# Single replacements in a minibinder against a head-tail adaptor protein

The target was the head-tail adaptor protein from Lactobacillaceae.

Target sequence: MKLARRGQRTVYLRRRILRTDDEGNSIHSWGSAVPLQVTMQPAGGSVNAAIYGNDLTYMKSLMYQGKQIIEGINENDGICVMVSKDADDPDYKIISISTYSDHLNVLIKKVDTHAGN

Starting binder sequence: SLVKKARKAFKKALKELKKYIKTKKKKDYKKLYKAVVELEKVSHKLKNSPNGKKYNALLNMLDDVLSDAVNGEEGPEEDAKELEEDIEEVFKNQ

Structure prediction before any mutation:
């Protein structure tokens, strides 16, 4: 458990790639896996509880100190937590990013992936 | 009783994790995923309890072993044994 001893773990960023199908509908796919080192905790706090209500149970808070995530850019990108980094769909989606002086707080929410690995 | 539910949920998730590590079958992954989702719900309810940080650390360890298993990394069998020991240690005086 080399990463767990430091309180950090690896998750995988999958960038959302938007395109339009032959009928003019917006569709998306997921980019290649980008490894991120994060501290992961259950989402909490009175502000988040007021905003997200019951959804908070399906949400996690990531603390991230790297440069692969930028506030205003990576919202709605995927995060592979319990699924393969190469899964058809990530099992989490980035909901919000808050920038602090020495880290980002990245709020993610579980998506429905009944058939996913 | 919520702590008892957490212990049961960790033991169930560990059982399913060990099975998935051995079989690598999609049906066993689905059972494991469901067990982890239920474990996450219980752990979330306990996040502010006296041992909430320890439960979260155990969950992160379990998620790491699961991630390594699905990505074909070495070590999930040994790491699952370490996780089992840590689960027993966290719950032994509860």
């Amino acid at each position: 458990m080399k990463l767990a001893r430091r309180g950090q773990r690896t998750v995988y960023l999958r960038r959302r790639i938007l395109r339009t199908d032959d009928e003019g509908n917006s569709i998306h796919s997921w980019g290649s896996a980008v490894p991120l080192q994060v501290t992961m905790q259950p989402a909490g706090g009175s502000v988040n509880a007021a905003i997200y209500g019951n959804d908070l149970t399906y949400m996690k808070s990531l603390m991230y100190q790297g440069k692969q995530i930028i506030e205003g850019i990576n919202e709605n990108d995927g995060i592979c937590v319990m699924v393969s980094k190469d899964a058809d769909d990530p099992d989490y989606k980035i909901i919000s990013i808050s920038t602090y002086s020495d880290h980002l707080n990245v709020l993610i929410k579980k998506v429905d992936t009944h058939a996913g690995n | 009783s919520l702590v008892k539910k957490a212990r049961k949920a960790f033991k169930k998730a560990l059982k399913e994790l060990k099975k998935y590590i051995k079989t690598k079958k999609k049906k066993d992954y689905k059972k494991l995923y469901k067990a982890v989702v239920e474990l996450e719900k219980v752990s979330h309810k306990l996040k502010n309890s006296p041992n909430g940080k320890k439960y979260n650390a155990l969950l992160n360890m379990l998620d790491d072993v699961l991630s390594d298993a699905v990505n074909g990394e070495e070590g999930p069998e040994e790491d699952a044994k370490e996780l089992e020991e840590d689960i027993e240690e966290v719950f032994k005086n509860q």

Nothing was measured in the laboratory; all structures and effects on binding were computed.

## D64Q

The first variant carried D64Q, in helix 3 of the binder, where the aspartate had formed a salt bridge with target R9. Computed binding went up relative to the starting design. The glutamine hydrogen-bonded to the backbone of target T10, while binder V37 and E40 lost their packing against target K110 and M82, respectively. An amide can donate a hydrogen bond, which a carboxylate cannot, and this may have suited the exposed strand. The variant became the parent, the design on which further replacements were made and judged.

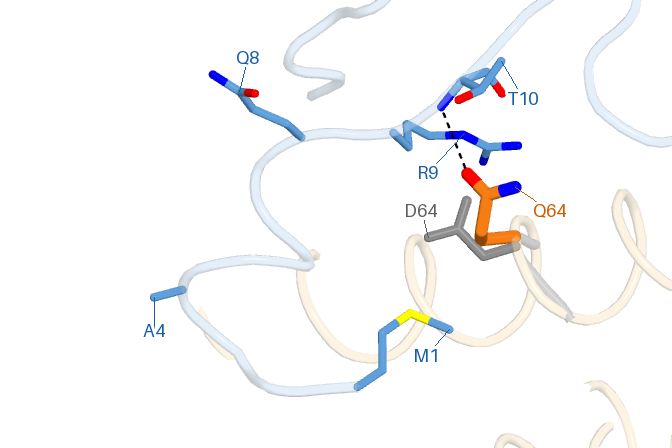
D64Q, with the old side chain in gray, the new one in orange, and target M1, A4, Q8, R9 and T10 in blue. Throughout, dashed lines are the polar contacts of just the one model drawn; the text goes by what most predictions agree on, which may be fewer bonds.

## D86L

D86L put a leucine in helix 4, in place of an aspartate that only grazed target M1. The calculation strongly disfavored it, and the parent was kept. The variant could not be placed reliably on the target, and the marginal original contact did not explain so large a loss.

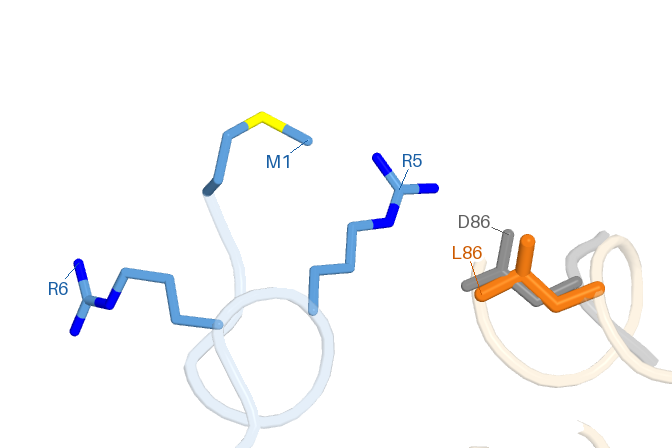
D86L beside target M1, R5 and R6.

## H44F

H44, in binder helix 2, lay against target L56 and T57 and hydrogen-bonded to the target backbone at A43 and L56. Its replacement, H44F, came out ahead in the prediction and was carried forward. The phenylalanine gave up the hydrogen bonds but rested on target P42, L56 and T57. This largely nonpolar patch probably suited a hydrophobic ring better than a polar one.

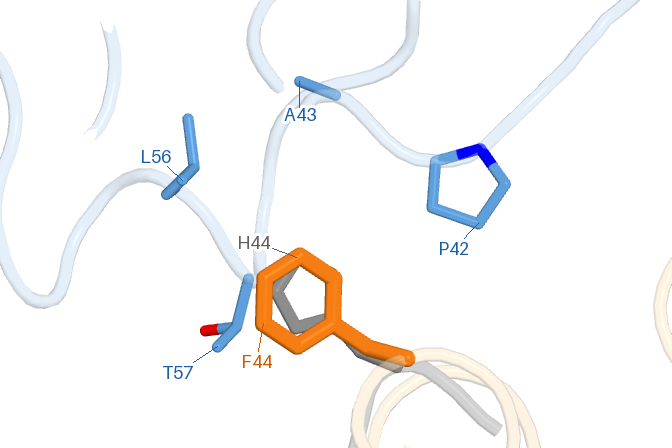
H44F with target P42, A43, L56 and T57.

## Y29A

Y29A truncated a helix 2 tyrosine that had hydrogen-bonded to the backbone of target M82. Computed binding went down sharply, and the variant was dropped. The alanine made no lasting contact, although binder V70 gained one with target V83. A methyl group presumably offered neither the reach nor the polarity to engage that backbone.

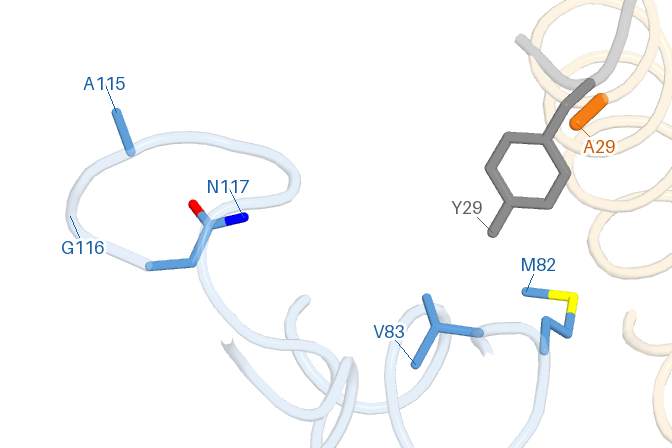
Y29A near target M82, V83, A115, G116 and N117.

## V37Y

In helix 2, V37Y enlarged a valine that had only brushed target K110. The variant came out far behind the parent in the prediction and was set aside. The tyrosine lay against target Y58 and K110, while binder D63 lost its packing with target R9. The added contacts did not explain the decline, though the bulky ring may have disturbed the fit elsewhere.

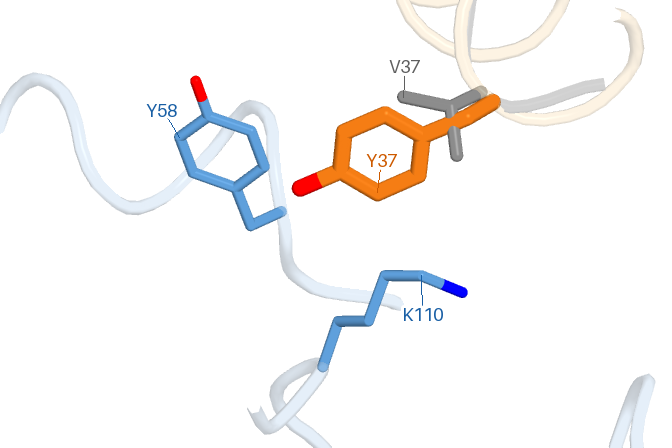
V37Y next to target Y58 and K110.

## E40G

E40G removed a helix 2 side chain that formed salt bridges with target K60 and K110. The replacement was expected to reduce affinity greatly and was not kept. Glycine had no stable contact with the target, and new packing between binder K41 and target T57 did not compensate. The likely cost was leaving the lysines without their acidic partner, perhaps compounded by glycine's tendency to destabilize helices.

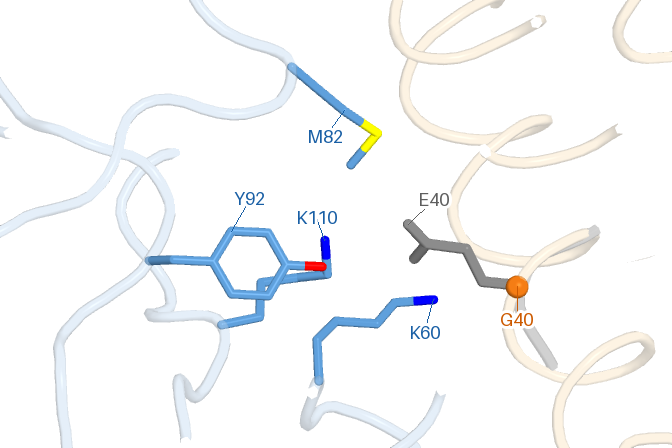
E40G with target K60, M82, Y92 and K110.

## N56Q

N56Q lengthened a helix 3 asparagine that hydrogen-bonded to the backbone of target M40. Computed binding fell steeply, so the parent stayed. The glutamine leaned on target P42 without making that bond, and binder K47 and D63 lost their packing against target P42 and R9, respectively. The extra methylene probably carried the amide out of bonding position.

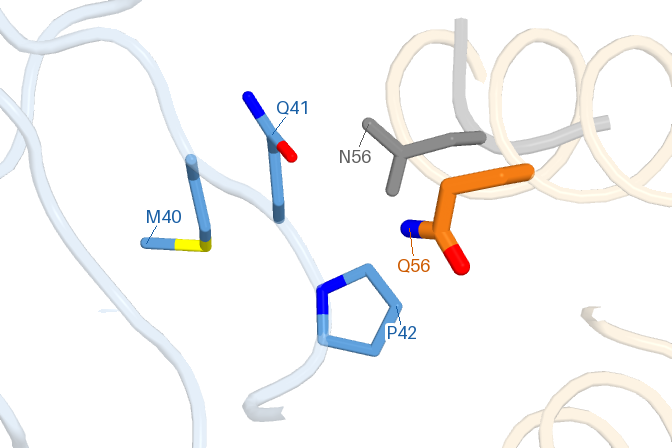
N56Q alongside target M40, Q41 and P42.

## N71Q

Farther along helix 3, binder N71 hydrogen-bonded to target S84 and the backbone of target K85, and also rested against that lysine. The replacement N71Q was heavily disfavored by the calculation and was discarded. No dependable bound arrangement emerged, so new contacts could not be assigned. The hydrogen bonds to this target loop may have required the shorter amide.

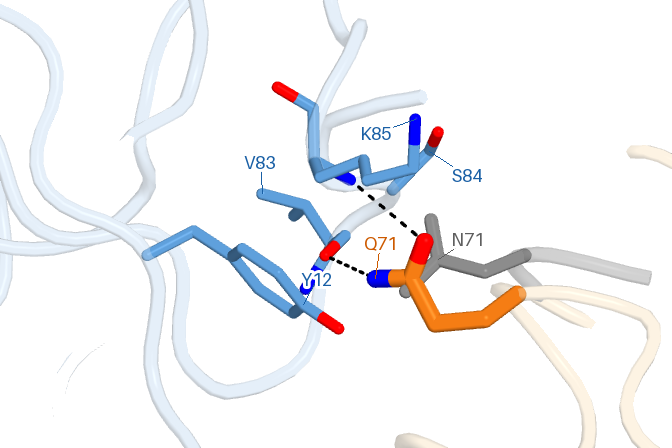
N71Q with target Y12, V83, S84 and K85.

## N56L

N56L exchanged the helix 3 amide bonded to the target M40 backbone for a nonpolar side chain of similar size. In the prediction it fell far behind the parent, which was retained. The modelled complex was too uncertain to interpret, but a leucine side chain cannot form hydrogen bonds. Together with N56Q, this suggested that both the polarity and the length of asparagine mattered.

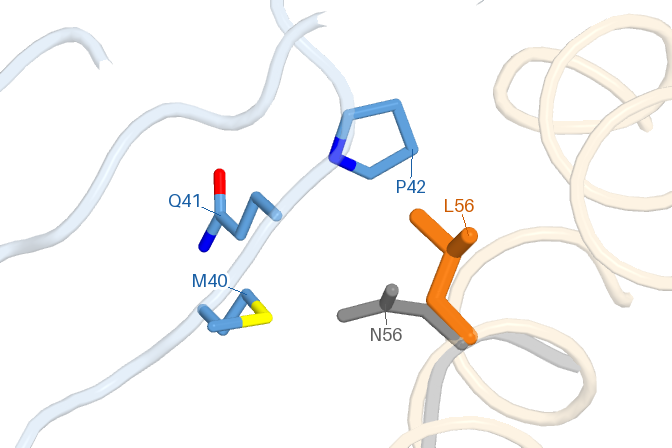
N56L, overlaid on the parent's pose, with target M40, Q41 and P42.

## D63Y

D63Y placed an aromatic ring in helix 3, where the aspartate had lain against target R9 and paired with its charge. Computed binding was essentially unchanged, and the aspartate stayed. The tyrosine touched target R9, M40, K60, V81 and M82 and hydrogen-bonded to K60. Its wider footprint may have just offset the lost salt bridge.

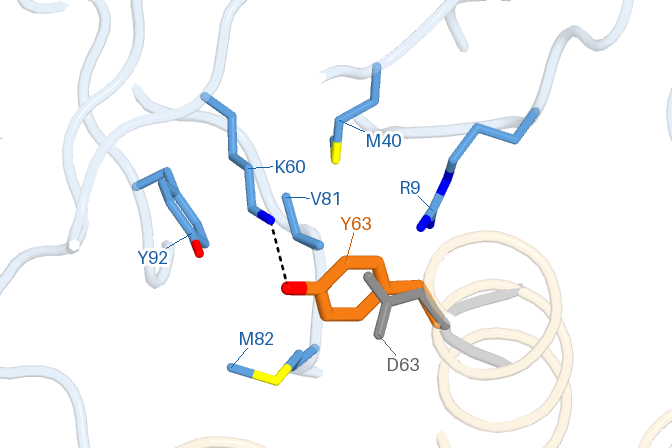
D63Y among target R9, M40, K60, V81, M82 and Y92.

## Y29H

Y29H substituted a smaller ring for the helix 2 tyrosine bonded to the backbone of target M82. The calculation favored this variant, which became the parent. Histidine kept the hydrogen bond and added packing against target V83. Nearby, binder Y33 gained packing and a hydrogen bond with target D91, and binder V37 regained its contact with target K110. Unlike alanine, the compact polar ring preserved the backbone link, and it may have let the helix settle more closely.

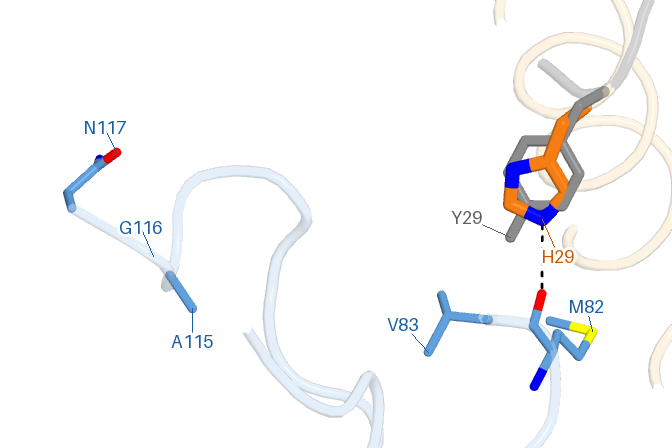
Y29H near target M82, V83, A115, G116 and N117.

## N60W

N60W introduced tryptophan at another helix 3 asparagine that hydrogen-bonded to the target M40 backbone. The variant came out about level in the prediction and was not adopted. The indole lay on target G7, Q8 and M40, and binder N56 and S67 gained hydrogen bonds to target Q41 and R9, respectively. However, binder N56 lost its own bond to target M40, binder F44 left target P42, and binder D63 lost its salt bridge to target R9. Gains and losses apparently cancelled.

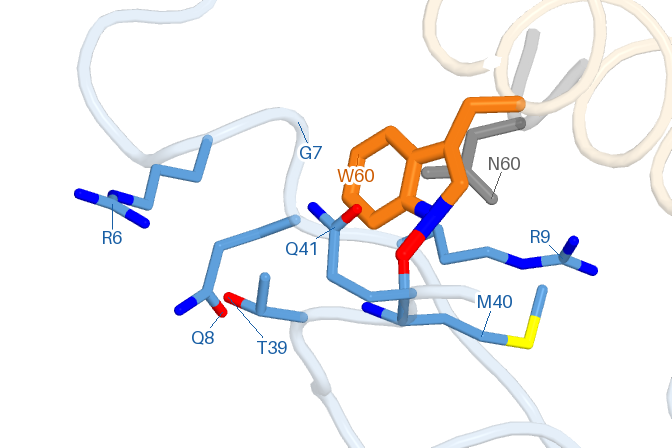
N60W with target R6, G7, Q8, R9, T39, M40 and Q41.

## N71T

N71T altered the helix 3 asparagine that, in this parent, sat against target S84 and K85 and bonded to the latter's backbone. A large reduction in affinity was predicted, and the asparagine was retained. As with N71Q, the binder's placement was uncertain. Threonine is shorter and branched whereas glutamine is longer, so the loop seemed to call for asparagine's particular geometry.

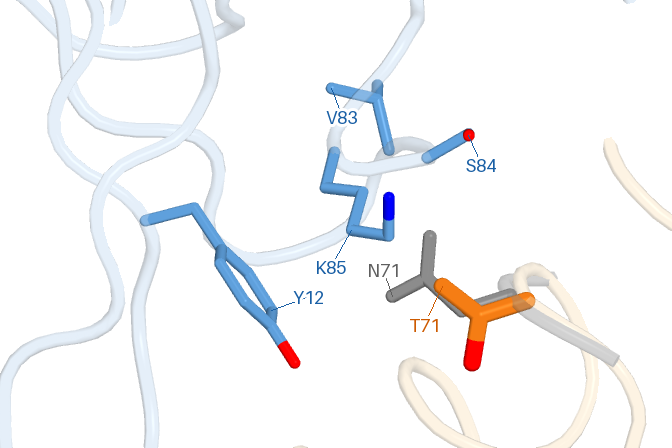
N71T beside target Y12, V83, S84 and K85.

## M61E

M61E added a charge in helix 3, where methionine had made only glancing contact with target L3. The calculation showed no real preference, and the parent stood. The glutamate formed a salt bridge with target R6; binder D63 regained packing with target R9, while binder V37 lost it with target K110. An ion pair at the edge of the interface may have gained little over contact with water.

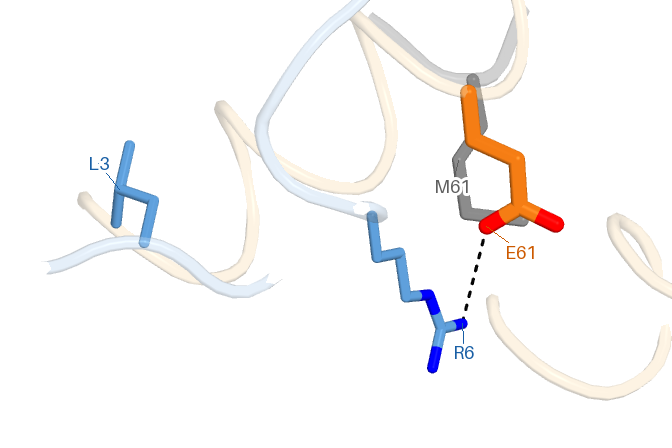
M61E next to target L3 and R6.

## D79W

In helix 4, D79W replaced an aspartate that scarcely reached target K2. Computed binding held steady, and the replacement was not carried forward. The tryptophan found no consistent partner, probably because the position lay outside the binding face.

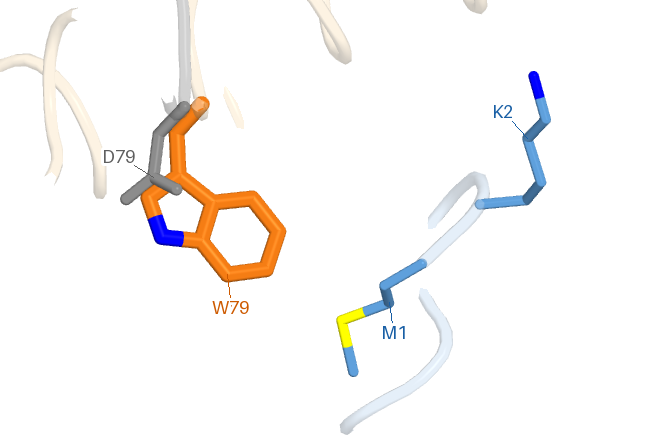
D79W with target M1 and K2.

## D63E

D63E extended the helix 3 aspartate that now touched target M82 as well as forming a salt bridge with target R9. It was expected to enhance affinity and was incorporated into the parent. The glutamate lay along target R9 and M82 and formed salt bridges with both R9 and K60, while binder N60 gained a hydrogen bond to target R9. Tyrosine had offered reach without charge; glutamate probably benefited from having both.

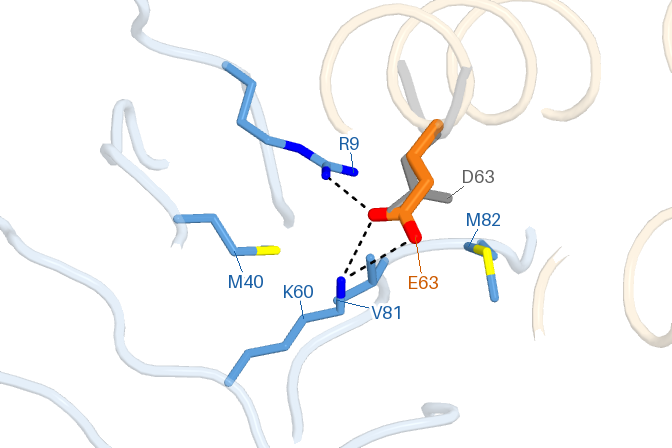
D63E among target R9, M40, K60, V81 and M82.

## E40D

E40D shortened the helix 2 glutamate paired with target K60 and K110. Predicted affinity stayed about the same, and the glutamate was kept. Aspartate preserved those salt bridges. Binder Y33 and M61 gained contacts with target V83 and A4, respectively, whereas binder F44 left target P42 and binder E63 lost its bridge to target K60. Set beside E40G, this suggested that charge mattered more here than length.

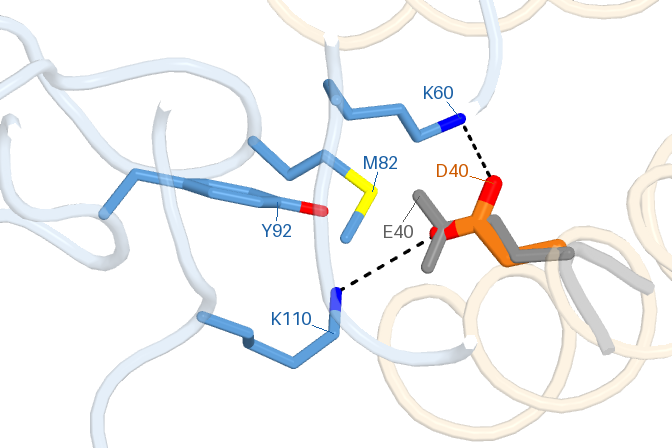
E40D with target K60, M82, Y92 and K110.

## The resulting design

The best design combined D64Q, H44F, Y29H and D63E. It came out far ahead of the starting design in the prediction, with a confidently modelled interface.

Final binder sequence: SLVKKARKAFKKALKELKKYIKTKKKKDHKKLYKAVVELEKVSFKLKNSPNGKKYNALLNMLEQVLSDAVNGEEGPEEDAKELEEDIEEVFKNQ

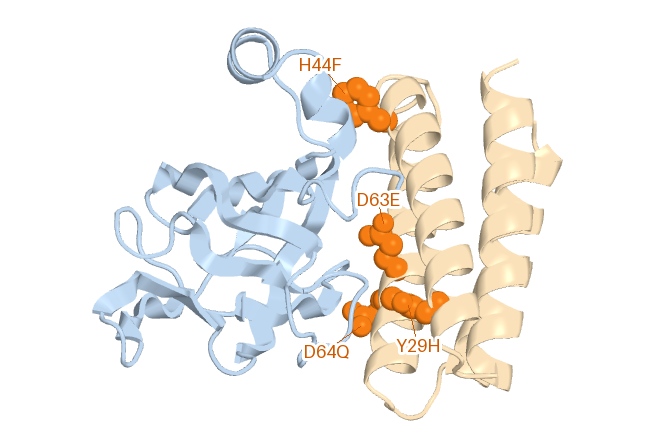
The whole final complex, with the target in pale blue, the binder in pale orange and the side chains that differ from the start as orange spheres.

## What the predictions favored

Binder helices 2 and 3 carried the interface. The predictions favored acidic side chains facing target R9, K60 and K110: either glutamate or aspartate at binder position 40, and glutamate at 63. They preferred phenylalanine at binder position 44, over target P42, L56 and T57. Binder Y33, V36 and L66 surrounded target M82, although these positions were not varied.

The target's exposed backbone called for polar groups of suitable reach: histidine at binder position 29 for target M82, glutamine at 64 for target T10, and asparagine at 56 and 71 for target M40 and K85, respectively.

The replacements to avoid, by the calculation, were those that stripped the side chain from binder position 29 or 40, changed the length or polarity of N56 or N71, or put tyrosine at 37 or leucine at 86. Large aromatic residues at binder positions 60, 63 and 79, and a peripheral salt bridge from 61, brought no predicted gain.